# Editing a minibinder against ribonuclease VapC

The target was ribonuclease VapC from Nitrobacteraceae.

Target sequence: MIVMDASAALAMFLDEREHLANDELFESLADQQFVVPAHWHAEIGNALTTNVRRGRLTPDKLEYALHNLKILEVITQSPPEFDDIAVAVRRALDSGLTYYDELYVRLAEFRNLPLFTFDGQMRKAARQRGVEILPG

Starting binder sequence: SEDEKKLKILIEQLEKAVKALKKAKKEGDKEEIYDLRLEYILISMAARKIRLKSKRFMELEREFVRTAR

Folding the sequences together gives this model.
């Protein structure tokens, strides 16, 4: 299983499929199931809406993205309990991450799973905490 | 069963994908290779939800990954 960042999913399944030319990344993602924090779905919806409004995503490409994301059928992690929120707030502040980005790193750390992200801040925080990063 | 029917469909899809990948690599069609790698990931995800095992499916998975290198 792999924890998947919303922005990485969009990059892979929309316009930047040339990331799948990376053999190491492809082999790491092949035969894997994706796990996401609960807010991943809201991030996907917001990103798609914003990109269409800003002219970065055509209506045809939007429908293609929605189709592929539906087929993906990610596993959604349950929303955190309050005690988990308190810890995550402190870790986000320590790591310089947004709270939402911390939830990805924290999920990967807690479940001992690789984190799939292109975000430089998430990758930095993950490395410091012993989380495997994809692409490597 | 429904799982057996789904697995048979996935086997057929993967057989076609392997054939298309070999052609795309021979022709240097990079965009088709990228599309087929995405299709493989989606097929693999769907198959993982099926509890049945298939030697044929696992052989096709190995062949796809080997060919995709």

All structures and binding outcomes described here were computed, not measured.

## 1. R37I + F64W

The first design replaced the binder's R37, on helix 2, with isoleucine and enlarged F64, on helix 3, to tryptophan. The starting binder could not be placed reliably on the target, so neither old residue had assignable contacts. The pair ranked lower, and the starting design remained the incumbent. The variant's placement was also uncertain, leaving no structural explanation.

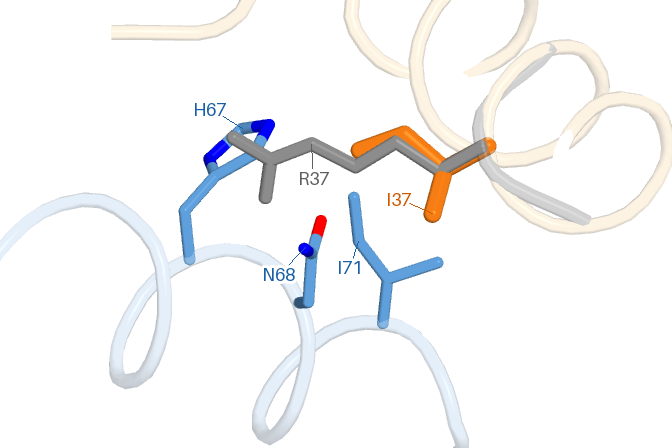
R37I near target H67, N68 and I71, with the old binder laid onto the new pose (old side chain gray, new one orange, target residues blue). Only one of the repeated predictions is pictured each time, with dashes for its possible hydrogen bonds; a bond that most other predictions lack is treated as absent in the text.

## 2. L42Y

Binder L42, on helix 2 and likewise without known partners, became a larger, aromatic tyrosine. This edit was predicted to impair binding and was dropped. No dependable binding mode emerged to show why.

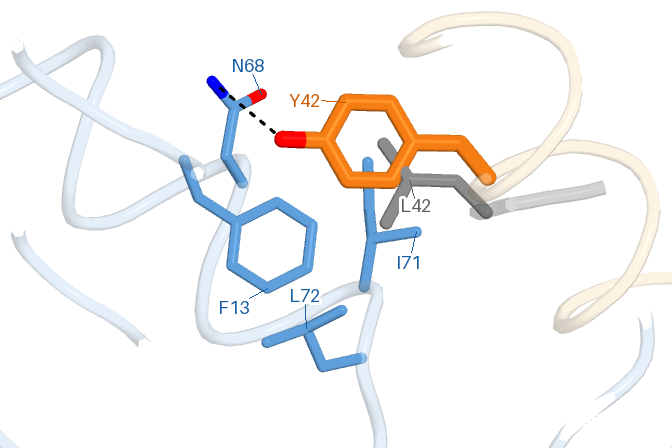
L42Y with target F13, N68, I71 and L72.

## 3. R37K + M45A

Two side chains on binder helix 2 were shortened, neither with established contacts: R37 became lysine, keeping its charge, and M45 became alanine. The design ranked higher and became the incumbent.

Now there was an interface to read. Binder K37 lay against target L20 and F26, hydrogen-bonded to the L20 backbone and formed a salt bridge with target D23. Binder A45 sat against target I71 and L72. Lysine's greasy stem and charged tip suited its mixed surroundings, and alanine may have let the helix approach more closely, but neither edit could be credited alone.

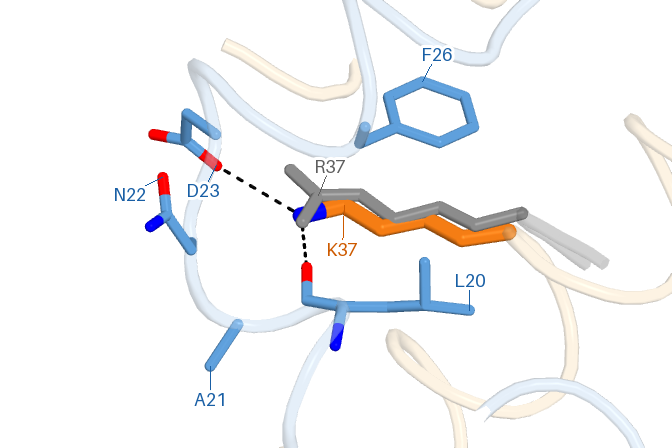
R37K beside target L20, D23 and F26.

## 4. A45L

Leucine replaced binder A45, whose methyl group touched target I71 and L72. The result ranked below the incumbent, so alanine stayed. The complex lost its well-defined arrangement. Although leucine matched these neighbours chemically, there was probably too little room for it, a reading consistent with the uncertain placement when methionine occupied this position.

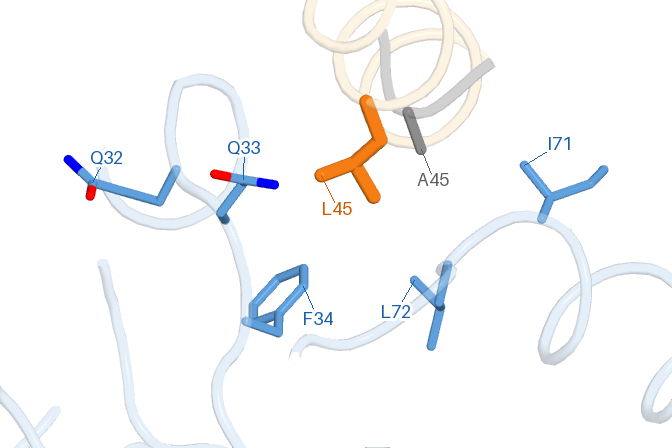
A45L among target Q32, Q33, F34, I71 and L72.

## 5. K37F + Y40F

Phenylalanine went into two sites on binder helix 2. K37 had engaged target L20, D23 and F26, while Y40 had rested on target F26 and A30 and hydrogen-bonded to D31. Together the edits were predicted to impair binding severely, and they were discarded.

The binder no longer docked convincingly. Phenylalanine could supply none of the polar bonds made by the old side chains, which may explain the loss, though the damage could not be divided between the sites.

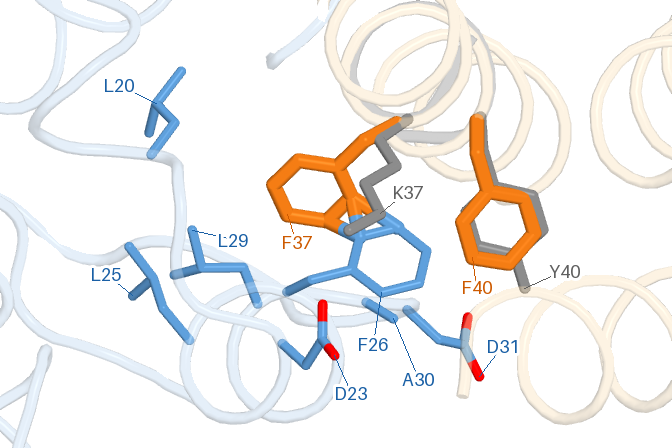
K37F and Y40F with target L20, D23, F26, A30 and D31.

## 6. K37L + L42Y

Here binder K37, the partner of target L20, D23 and F26, became leucine, and binder L42, which leaned on target N68 and I71, became tyrosine. The design ranked far lower, leaving the incumbent in place.

Its geometry was too uncertain to assign contacts. Leucine could not reproduce lysine's salt bridge or hydrogen bond, and tyrosine may have crowded its neighbours. L42Y had already lost on its own in the starting binder, so both edits were plausible contributors.

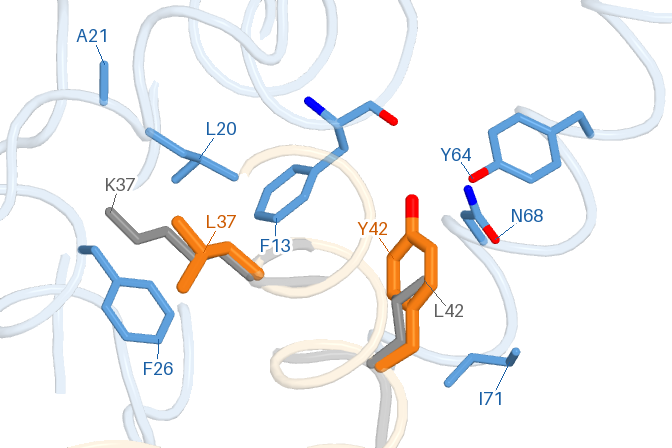
K37L and L42Y, with the variant laid onto the earlier design's pose, near target L20, F26, N68 and I71.

## 7. A68K

Near the end of binder helix 3, A68 contacted target F26. Changing it to lysine was predicted to impair binding, and the edit was not kept. No trustworthy placement survived. A long, charged side chain was probably hard to accommodate where a methyl group had met an aromatic residue.

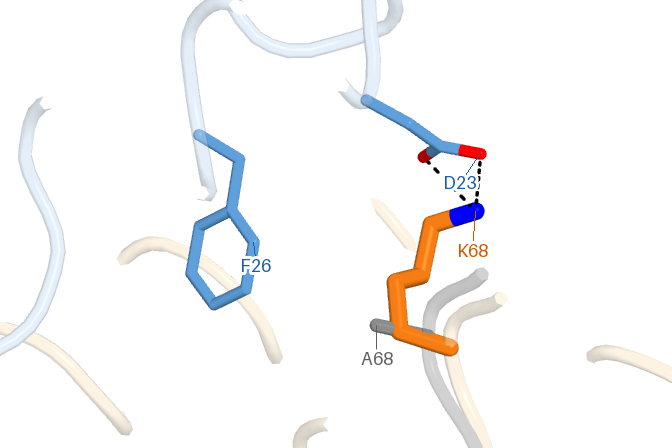
A68K next to target D23 and F26.

## 8. S44N

Binder S44, on helix 2, hydrogen-bonded to target D31 and was exchanged for asparagine. This design ranked higher and took over as the incumbent.

N44 bonded to the backbone of target A30 instead, and binder Y40 also lost its hydrogen bond to target D31. The longer amide may have reached a better-oriented partner, and backbone atoms generally offer a steadier anchor than a mobile side chain.

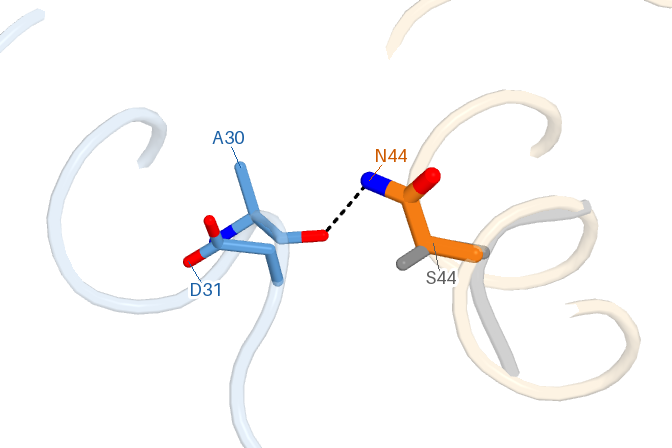
S44N with target A30 and D31.

## 9. A46L

Binder A46, on helix 2, only grazed target I71. A leucine there was predicted to improve binding and was carried forward.

L46 made fuller contact with target I71. Elsewhere, binder I41 gained packing against target A30, while binder R48 lost its packing against target Q33. The same substitution had hurt at neighbouring position 45, which suggested that one alanine already fitted snugly while the other faced a gap.

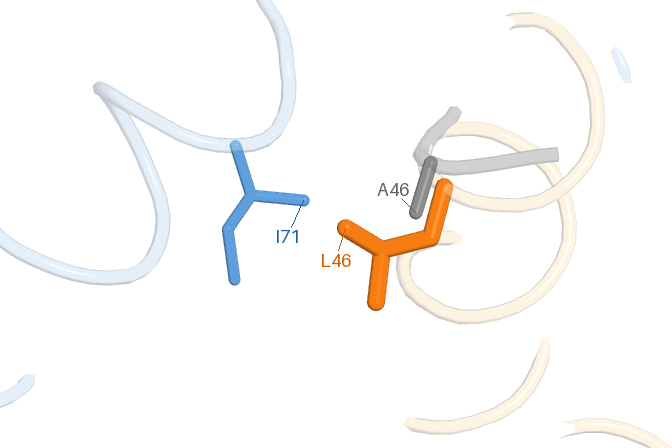
A46L beside target I71.

## 10. D3E

On binder helix 1, D3 had no persistent contact with the target and was lengthened to glutamate. The ranking was essentially unchanged, and the incumbent stood. E3 found no partner either, as might be expected of a conservative edit away from the interface. Binder L38 lost contact with target R17, at no evident cost.

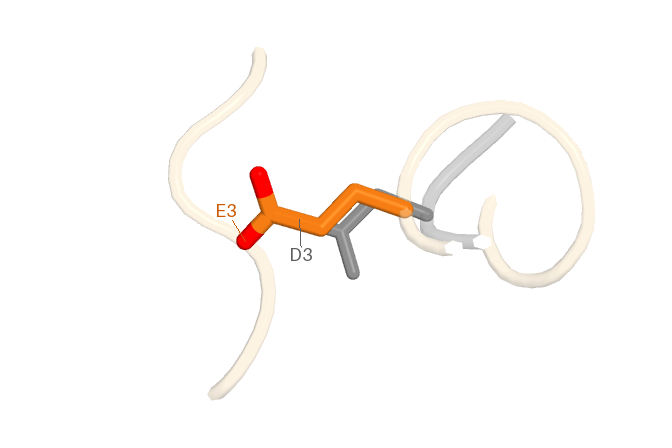
D3E, with no target residue near enough to draw.

## 11. R48E

This edit reversed the charge of binder R48, on helix 2, which formed a salt bridge with target D31 and a hydrogen bond to the backbone of target Q32. The design ranked far below the incumbent, and arginine was retained.

The variant had no reliable binding mode. Glutamate would put negative charge near target D31 and could not donate a hydrogen bond, so repulsion probably compounded the loss of an anchor.

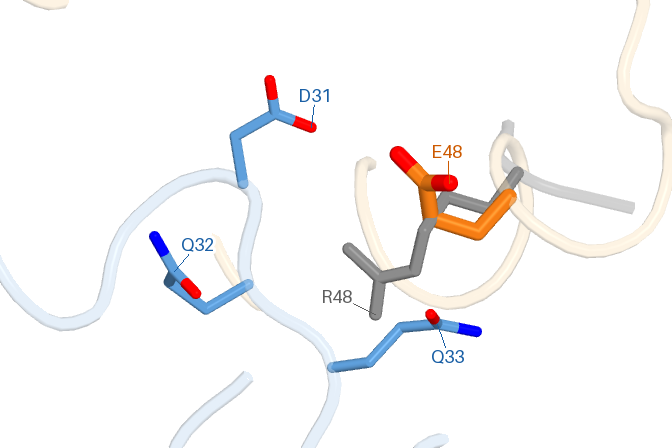
R48E with target D31, Q32 and Q33.

## 12. R69Y

The binder's terminal R69, just beyond helix 3, formed a salt bridge with target E27 and was replaced by tyrosine. A large impairment of binding was predicted, so the edit was set aside. The binder's position became uncertain again. The likeliest cause was the missing positive charge, since a neutral phenol cannot form that ion pair.

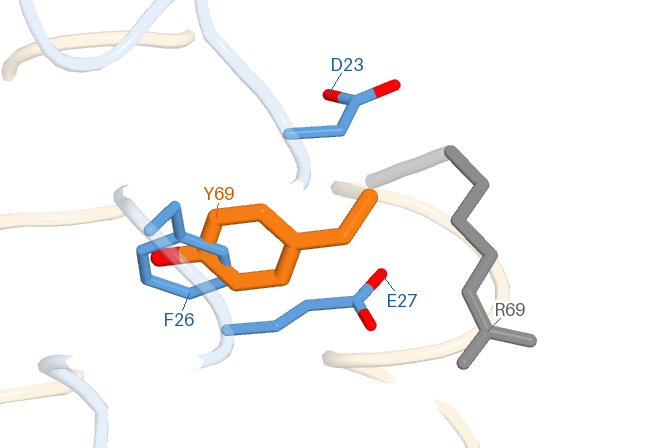
R69Y, with the variant laid onto the earlier design's pose, near target D23, F26 and E27.

## 13. Y40F + V65I

Binder Y40, resting on target F26 and A30, lost its hydroxyl, while V65, on binder helix 3 against target E27, grew to isoleucine. The combination ranked higher and became the incumbent.

Both new residues kept the same partners, so the contacts did not explain the gain or assign it to either edit. The hydroxyl may have been dispensable once its bond to target D31 disappeared in design 8. In design 5, by contrast, Y40F had removed a bonded hydroxyl and come with the loss of binder K37.

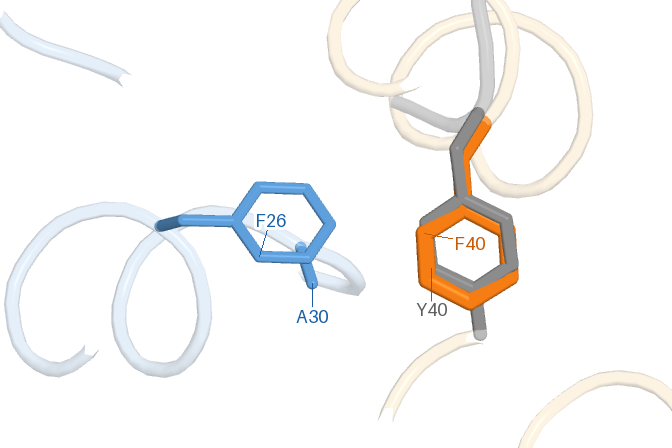
Y40F with target F26 and A30.

## 14. T67V

Binder T67, on helix 3, made no lasting contact with the target and became the similarly shaped but nonpolar valine. Predicted binding stayed about level, and threonine was kept. V67 did not engage the target either, so the change in polarity probably had little to act on.

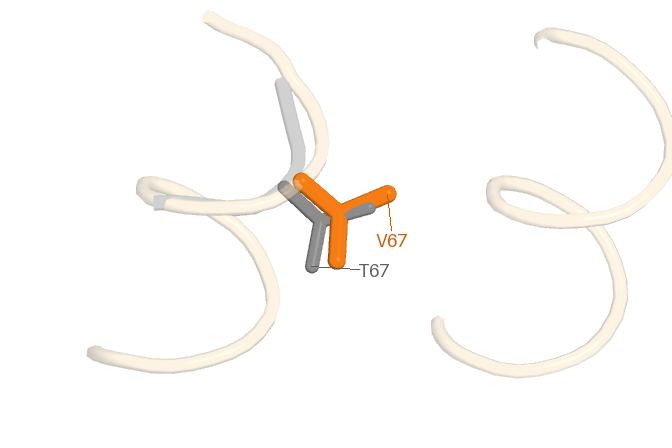
T67V, with no target residue close enough to be shown.

## 15. L38V

On binder helix 2, L38 touched target F13 and Y64 and was trimmed to valine. The edit was predicted to improve binding and joined the incumbent.

V38 kept target F13 but gave up Y64. Binder Y34 gained contact with target L20, while binder A45 lost target L72. A shorter side chain may have let the helix settle differently, although this exchange of contacts did not by itself explain the gain.

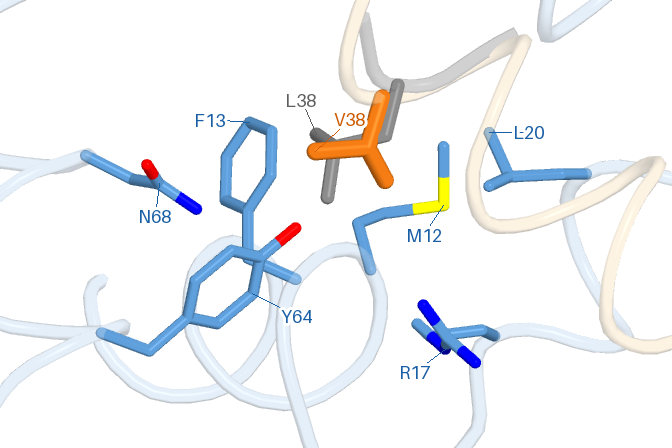
L38V among target F13, R17, L20 and Y64.

## 16. I41M + E61Q

Binder I41, on helix 2 against target F13, F26 and A30, became methionine. Binder E61, on helix 3, lay close to the similarly charged target D31 and became glutamine. This design ranked above the incumbent and replaced it.

M41 kept the old partners and also reached target L29 and F34, while Q61 hydrogen-bonded to target D31. Flexible methionine probably filled the hydrophobic surface better, and the neutral amide probably relieved repulsion. Either or both could have produced the gain.

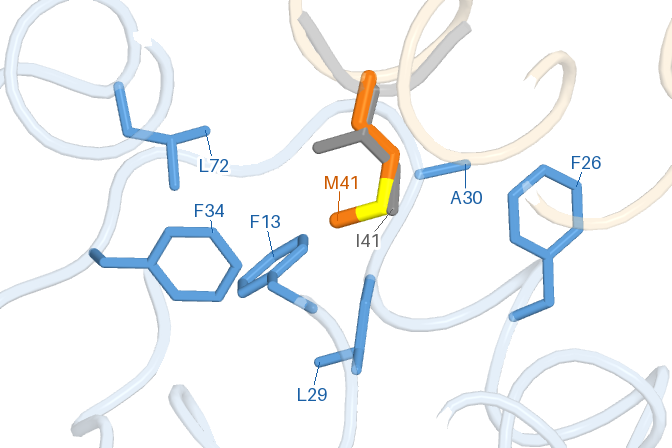
I41M with target F13, F26, L29, A30 and F34.

## The best design and what the predictions favored

Design 16 was the best overall, ranking far higher than the start, with a confidently predicted interface. It carried R37K + L38V + Y40F + I41M + S44N + M45A + A46L + E61Q + V65I.

Final binder sequence: SEDEKKLKILIEQLEKAVKALKKAKKEGDKEEIYDLKVEFMLINALARKIRLKSKRFMELQREFIRTAR

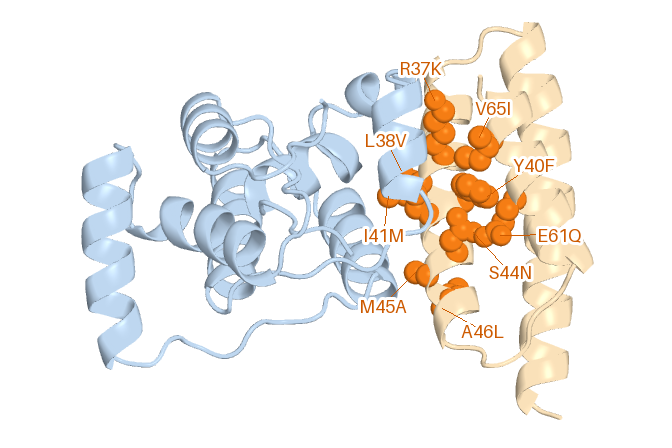
The whole final complex, with the target pale blue, the binder pale orange and side chains that differ from the start as orange spheres.

The predictions favored a closely fitted hydrophobic face on binder helix 2. Flexible M41 lay at its centre, reaching target F13, F26, L29, A30 and F34. Binder F40, joined by F64 and I65 from helix 3, covered target F26, while binder L42, A45 and L46 gathered around target I71. Size mattered locally: valine was preferred to leucine at 38, alanine to leucine at 45, and leucine to alanine at 46.

Around that face, the favored design offered complementary polar groups. Binder K37 and N44 bonded to the target backbone at L20 and A30. Positive binder residues R48, K49 and R69 met target D31, E73 and E27, respectively, and neutral binder Q61 also bonded to D31. Binder E31 and D35 paired with target R17, though they, like K49, were never edited.

The changes to avoid, according to the predictions, were extra bulk at binder positions 42 and 45, lysine at 68 and, above all, loss of the arginine at 48 or 69. Every design with a hydrophobic residue at 37 also ranked lower, although each carried a second edit.